Engineer: The binder is an antibody Fv, and the surface it covers on its target, an HMA domain-containing protein, is mainly a helix and the neighboring loops.

The target sequence: MAEQTRIIKIDGMTCGGCVASVHTATAGIDGLTTISIELADNQATVTFDDSLTSAEDIAAAIEDAGFDAIVVNS

The starting design: VH: EVQLVESGPALVKPTQTLTLTCSFSGFSLSTDKVLISWIRQPPGKALEWLALIVSGKYQPYITYSSSLKTRLTISKDTSKSQVVLTMTNMDPVDTATYYCARVRPLIFPPSTAFDLWGRGTLVTVSS VL: QPVLTQPPSASGTPGQRVTISCSGSSSNIGLYGVSWYQQVPGTAPKLLIYGNSDRPSGVPDRFSGSKSATSASLAISGLQSEDEADYYCAANIENSEDFLVFGGGTKLTVL

In silico complex, binder last:
Amino acid sequence: MAEQTRIIKIDGMTCGGCVASVHTATAGIDGLTTISIELADNQATVTFDDSLTSAEDIAAAIEDAGFDAIVVNS
Amino acid sequence: EVQLVESGPALVKPTQTLTLTCSFSGFSLSTDKVLISWIRQPPGKALEWLALIVSGKYQPYITYSSSLKTRLTISKDTSKSQVVLTMTNMDPVDTATYYCARVRPLIFPPSTAFDLWGRGTLVTVSS
Amino acid sequence: QPVLTQPPSASGTPGQRVTISCSGSSSNIGLYGVSWYQQVPGTAPKLLIYGNSDRPSGVPDRFSGSKSATSASLAISGLQSEDEADYYCAANIENSEDFLVFGGGTKLTVL
Repeated sequence: MAEQTRIIKIDGMTCGGCVASVHTATAGIDGLTTISIELADNQATVTFDDSLTSAEDIAAAIEDAGFDAIVVNS
Repeated sequence: EVQLVESGPALVKPTQTLTLTCSFSGFSLSTDKVLISWIRQPPGKALEWLALIVSGKYQPYITYSSSLKTRLTISKDTSKSQVVLTMTNMDPVDTATYYCARVRPLIFPPSTAFDLWGRGTLVTVSS
Repeated sequence: QPVLTQPPSASGTPGQRVTISCSGSSSNIGLYGVSWYQQVPGTAPKLLIYGNSDRPSGVPDRFSGSKSATSASLAISGLQSEDEADYYCAANIENSEDFLVFGGGTKLTVL
């Protein structure tokens, strides 16, 4: 329905393998259109269709990959 | 049966762009979380990681060796079950066997490793 | 300085136990596990160890791996003539953007 852009803070990302892990964990989420991660920023910027998923669902998938993930309030 | 096969030219001239194709069977880029890398090995020398593509439902995640990133492009062709690497401005020092390899699924707890390798293709850059 | 340092060569006789080291310069190598590869000359590498110490199906249990914070070790017990090969470690490196880095390789000779 509507495309949303949110920031998720991710604790524990210290290497390129960590970034690949987050991309892998989120790769199958219906409604997620982009995920952009900068290692130095310890965060992901996600764009998604809010009728299909949520920032909280995306953060939960990142936590399942073994990181702490917190959706940043706007 | 899962297989990876590299293809491309055996000989290129200096300054030309190299294009290599990794063809695979036994899994799907459109439905699976598939991680494919390119690795090279100059004759008698060590393995060197070049590039990774993470296949997903949307835009794939792509990353390159920091030392070579300005020369490399990796892409996928889901309909052909292929991953393509291009490397610009080839030089005789780029003579190597080029491998494609699958990365083990990165599930919790993740462990990074290349669990399936193609047999490799030798690319010679003429002097 | 190479990021992952392996001795360039190692040797042993049949039946011996041989270890091959893989040393990093950072405070913690292999955040997502160190992996080890065997490469018989003229062939593609083959995965021996992943996740520091796990063996994929089909790899004999005489191959074992271990890790400390800054180094890893591959042990081959009951050395056999077919173990003559090149051996590479690979790891994720803390604070590196590269997905994975290989060690320089160790040529194992079976005497």

Analyst: Numbering runs sequentially along each chain. Binder residues are marked heavy or light, and the rest are the target's. The light chain covers T14 through A20, where the helix begins. The heavy chain follows the helix to the D30 loop and also reaches A65 and G66. All structures and binding outcomes here are predicted, not measured.

Engineer: Heavy F108 rests on A65 and G66, while heavy P110 grazes S21 and A65. With heavy F108G/P110R, would the complex be more or less stable?

Analyst: More stable, as predicted, so this candidate becomes the running best. Heavy G108 only brushes S21 and A65, and heavy R110 has no lasting contact. Elsewhere, heavy L35 meets T24, heavy K57 meets G28, and heavy Y58 hydrogen-bonds to the H23 backbone, while heavy L106 leaves A20 and light Y32 leaves G17. The interface seems to resettle, but neither mutation can be credited alone.

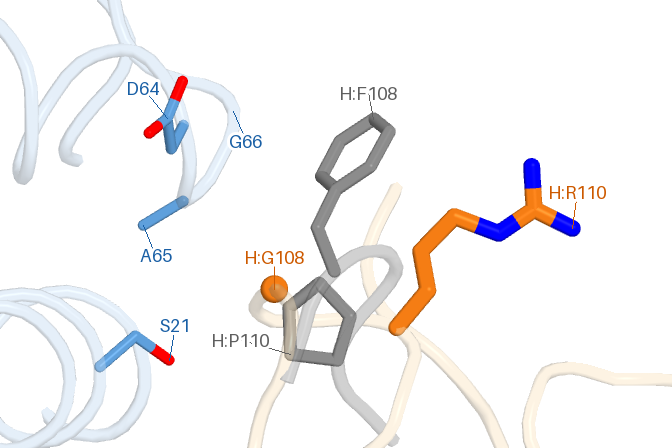
Heavy F108G/P110R near S21, A65 and G66, with old side chains gray, new ones orange and target residues blue. Here and below, any dashes link polar atoms that lie close in one sampled model; the text follows the consensus of the predictions, so the two can differ.

Engineer: Heavy G56 just reaches A27. Tell me if heavy G56F compromises binding.

Analyst: Yes, predicted binding is severely compromised, and the running best stays. The candidate cannot be placed reliably on the target, so its contacts are unknown. The ring may crowd the helix, or the loop may need glycine's flexibility.

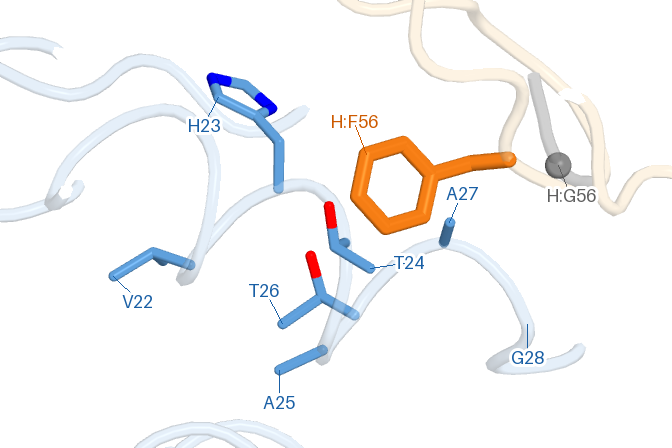
Heavy G56F, overlaid on the earlier design's pose, beside H23, T24 and A27.

Engineer: Consider heavy T112P with light N92D. Heavy T112 has no stable contact, and light N92 lies against C15. Does the pair raise, lower, or preserve binding?

Analyst: It lowers predicted binding and is dropped. Heavy P112 stays clear of the target and light D92 still meets C15, so the contacts don't explain it. A partly buried charge or a stiffened loop could be responsible.

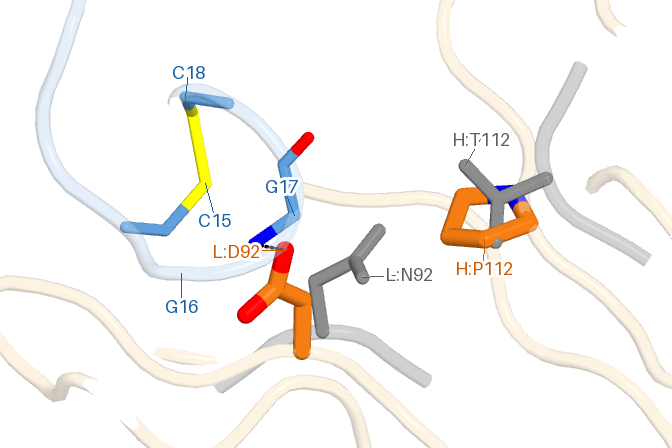
Light N92D and heavy T112P, with C15 through C18.

Engineer: Heavy Q59 has no regular partner on the target, and light F99 covers G17 and A20. Would heavy Q59E with light F99L make the complex more or less stable?

Analyst: More stable in the model, and both join the running best. Heavy E59 also lacks a partner, and light L99 only skims G17 and A20. Light Y32 moves its hydrogen bond from the G12 backbone to the T14 backbone and leaves C18. The smaller leucine may let the light chain settle differently, though the added charge could also contribute.

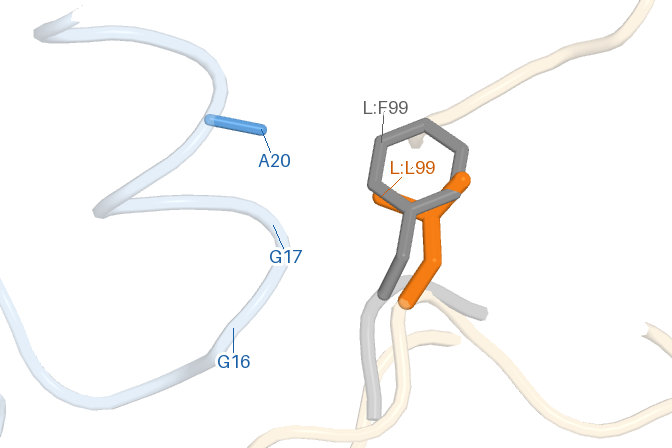
Light F99L beside G16, G17 and A20.

Engineer: Light I93 grazes T14, C15 and G16, and light D98 grazes G16 and G17. Tell me if light I93T/D98T compromises binding.

Analyst: Yes, computed binding falls sharply, so neither is kept. The threonines still touch lightly, but the backbone hydrogen bonds from light N95 to T14 and light S96 to G16 disappear. One or both original residues probably shape the loop for that pairing.

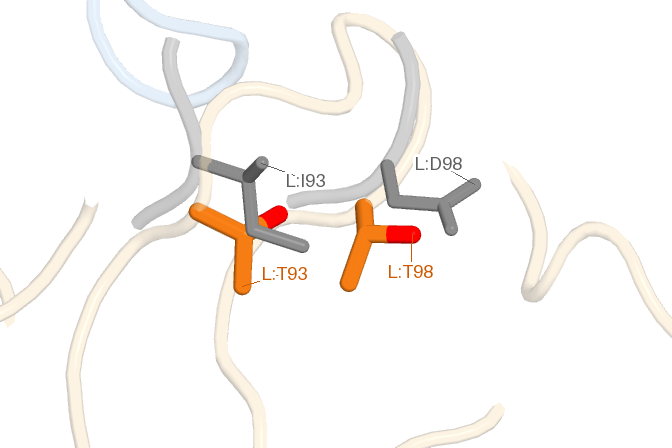
Light I93T/D98T, with no target residue near enough to show.

Engineer: Consider light S96R/L99V. Light S96 bonds backbone to backbone with G16, and light L99 skims G17 and A20. Is binding raised, lowered, or preserved?

Analyst: Lowered, by prediction, and the running best stands. Light R96 lies against L39 but lacks the G16 bond, and light V99 only brushes G17. The lost bond may outweigh the new packing, or valine may be too short.

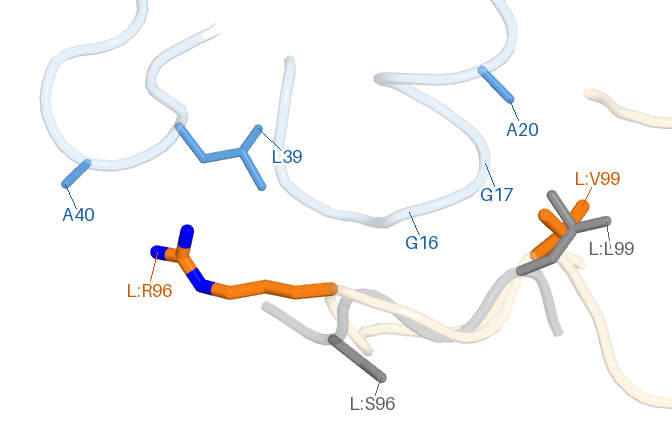
Light S96R/L99V near G16, G17, A20 and L39.

Engineer: Light Y32 hydrogen-bonds to T14's backbone and side chain and leans on C15, while light S96 pairs with G16. With light Y32F/S96M, is the complex more or less stable?

Analyst: Less stable in the prediction, so the pair is set aside. Light M96 keeps the G16 bond. Light F32 stays on C15 but has no hydroxyl for T14, and heavy K57 loses its packing against D30. The missing hydroxyl is the likelier cause, though it isn't isolated.

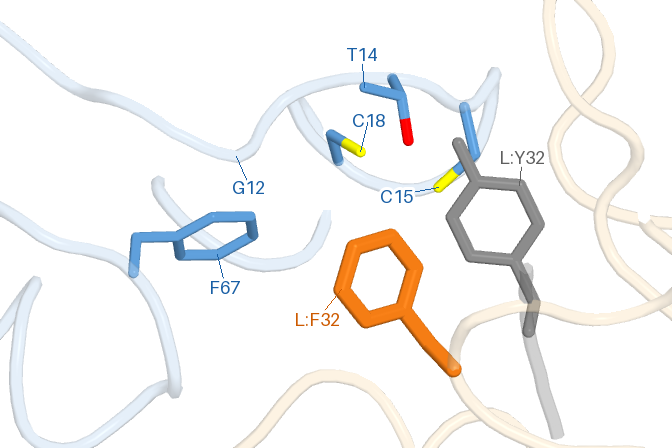
Light Y32F near T14, C15 and C18, with the old binder overlaid on the new pose.

Engineer: Heavy I107 makes glancing contact with D64 and A65. Tell me if heavy I107P compromises binding.

Analyst: No, predicted binding is about the same, and the running best keeps isoleucine. Heavy P107 still brushes A65. There is little contact to lose, and the loop apparently tolerates proline here.

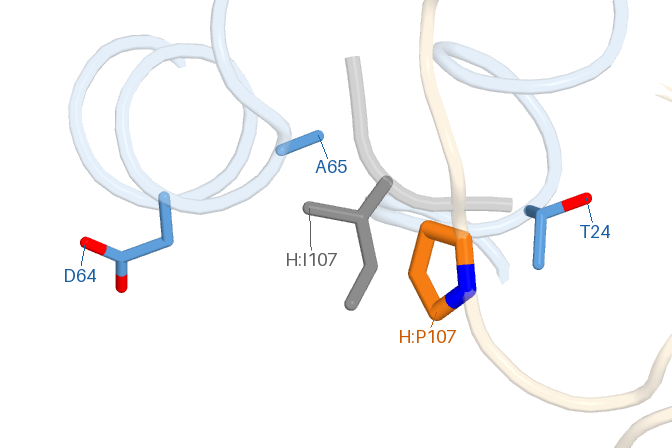
Heavy I107P with T24, D64 and A65.

Engineer: Consider heavy G108F, restoring the starting residue. In the running best, the heavy G108 backbone hydrogen-bonds to S21 and to the A65 backbone. Does this raise, lower, or preserve binding?

Analyst: It raises predicted binding and is carried forward. Heavy F108 keeps the A65 bond and lies across G66 and F67, although its S21 bond goes, as does light Y32's bond to the T14 backbone. A ring plausibly suits the flat surface offered by a glycine beside an aromatic. This suggests the earlier gain owed more to heavy P110R, though the background has since changed.

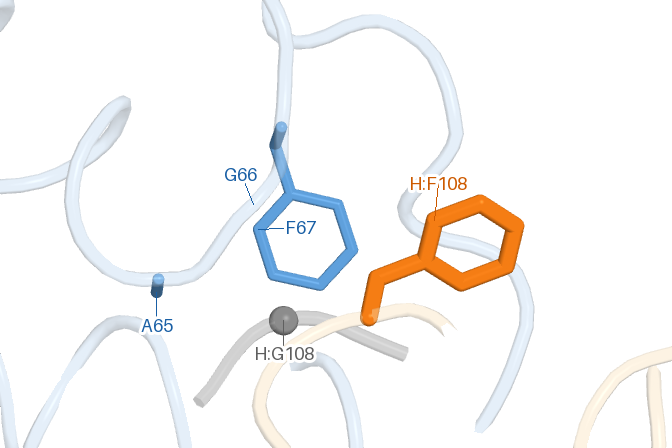
Heavy G108F beside A65, G66 and F67.

Engineer: Heavy Y58 sits against A27 and L32. If heavy Y58F goes in, is the complex more or less stable?

Analyst: Less stable as modelled, so tyrosine stays. Heavy F58 touches the same residues, leaving the loss unexplained by contacts. The hydroxyl may matter for solvation or a fleeting hydrogen bond.

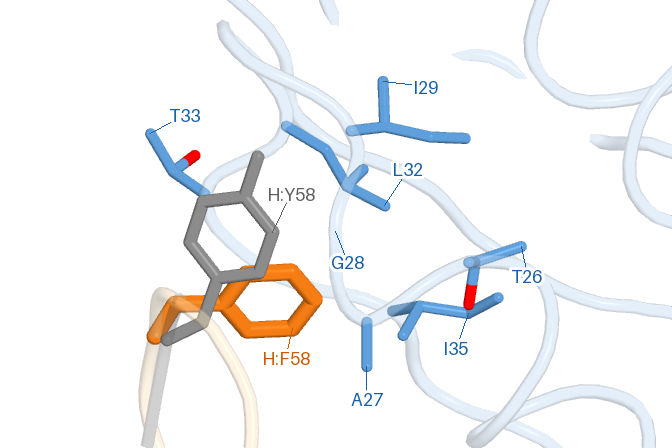
Heavy Y58F near A27, L32 and T33.

Engineer: Heavy G56 grazes A27, and heavy F108 bonds to A65 while covering G66 and F67. Tell me if heavy G56K/F108G compromises binding.

Analyst: Yes, binding is expected to weaken, and the candidate is dropped. Heavy K56 hydrogen-bonds to H23 and lies against it and A27, while heavy G108 merely brushes S21 and A65. Heavy K57 loses its A27 backbone bond and G28 contact, and heavy Y58 leaves A27. Removing the ring probably hurts, and lysine may displace its neighbors.

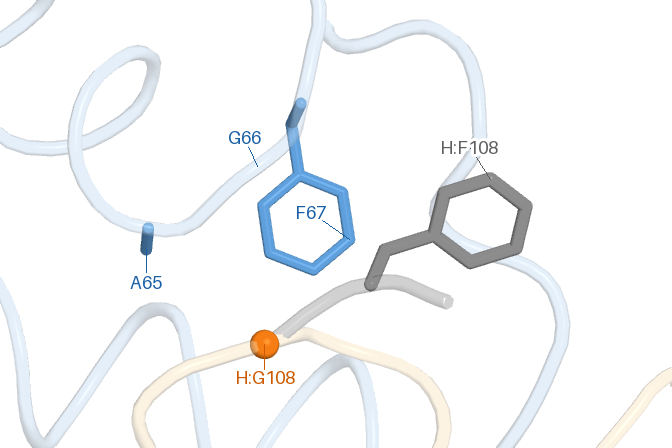
Heavy F108G with A65, G66 and F67.

Engineer: Consider heavy F108G with light N95G. Heavy F108 holds A65 through F67, and light N95 pairs with the T14 backbone. Is binding raised, lowered, or preserved?

Analyst: Lowered in the model, leaving the running best unchanged. Light G95 keeps the T14 bond, but heavy G108 has no persistent contact. Heavy V54 gains packing on H23. Losing the ring is the simplest explanation, though a looser light loop could add to it.

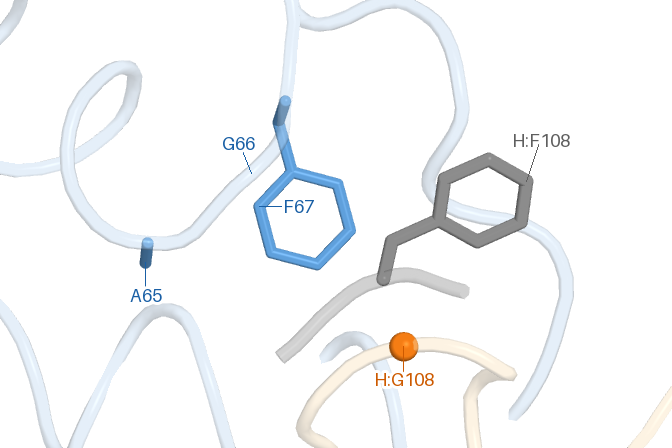
Heavy F108G and the target's A65, G66 and F67.

Engineer: Light E94 skims T14 and C15, next to light N95's backbone bond with T14. Would light E94P/N95P make the complex more or less stable?

Analyst: Far less stable, by prediction, so neither is kept. The prolines make no sustained contact, and light S96 also loses its G16 bond. Proline lacks a backbone NH and restricts loop shape, which probably disrupts the pairing.

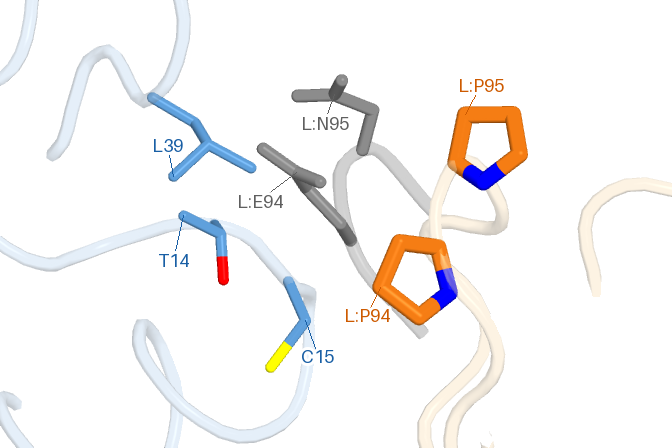
Light E94P/N95P with T14, C15 and L39.

Engineer: Heavy V54 rests on T24, and heavy Y61 spans V19, A20 and H23. Tell me if heavy V54D/Y61S compromises binding.

Analyst: Yes, the predicted loss is large, and the running best holds. Heavy D54 only grazes H23, and heavy S61 touches and hydrogen-bonds to H23 alone. Heavy R110 reaches F67, but heavy L35 leaves T24, heavy K57 leaves G28, and heavy F108 loses its A65 bond. Small polar or charged side chains likely suit this largely nonpolar helix face poorly.

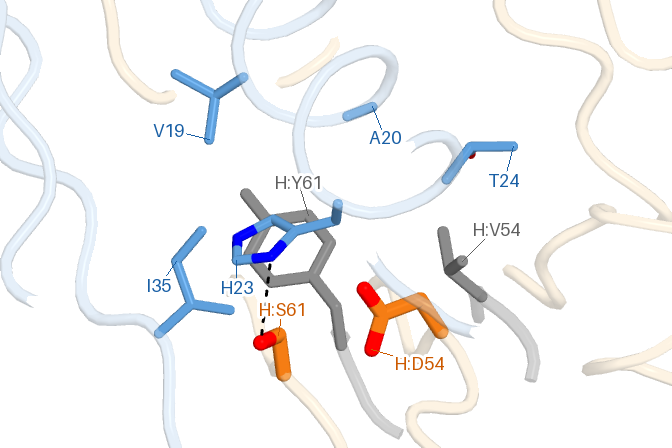
Heavy V54D/Y61S near V19, A20, H23 and T24.

Engineer: Consider light Y32D. The tyrosine currently hydrogen-bonds to T14 and covers C15 and C18. Does this raise, lower, or preserve binding?

Analyst: It greatly lowers predicted binding and is dropped. Light D32 has no lasting hold on the target. Heavy F108 loses its A65 bond and its contact with F67, which heavy R110 now touches. Aspartate seems too short and polar to cover the cysteines, and the disturbance apparently spreads to the heavy chain.

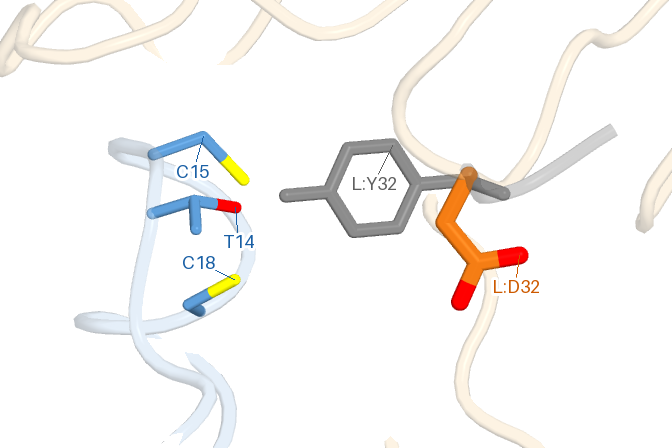
Light Y32D with T14, C15 and C18.

Engineer: Which design is best overall?

Analyst: The one carrying heavy Q59E/P110R and light F99L, with heavy F108 restored. Its predicted binding is far better than the starting design's, with moderate confidence in the interface.

Its sequence: VH: EVQLVESGPALVKPTQTLTLTCSFSGFSLSTDKVLISWIRQPPGKALEWLALIVSGKYEPYITYSSSLKTRLTISKDTSKSQVVLTMTNMDPVDTATYYCARVRPLIFPRSTAFDLWGRGTLVTVSS VL: QPVLTQPPSASGTPGQRVTISCSGSSSNIGLYGVSWYQQVPGTAPKLLIYGNSDRPSGVPDRFSGSKSATSASLAISGLQSEDEADYYCAANIENSEDLLVFGGGTKLTVL

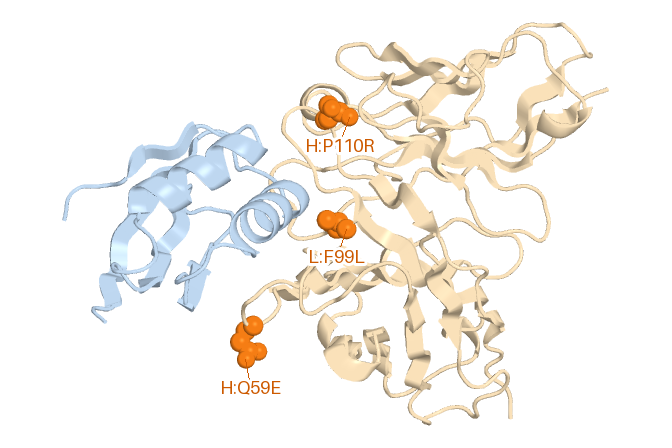
The whole final complex, with the target pale blue, the binder pale orange and side chains that differ from the start as orange spheres.

Engineer: What does this target want from a binder?

Analyst: The predictions favor aromatic cover: tyrosine at light 32 for T14, C15 and C18, phenylalanine at heavy 108 for G66 and F67, and tyrosine at heavy 58 beside A27 and L32. Along the helix they favor heavy V54 and Y61, judged only as a pair. Backbone hydrogen bonds secure the edges, from light N95 and S96 to T14 and G16, heavy F108 to A65, and heavy K57 to A27. That lysine also forms a salt bridge with D30.

Heavy E59, heavy R110 and light L99 are favored in combination despite little direct contact, so their effects may be indirect. The predictions argue against bulk at heavy 56, aspartate at light 32, and small polar replacements along the helix face. They also disfavor mutations across light 93 to 98 that disturb the backbone pairing, even where the side chains hardly reach the target.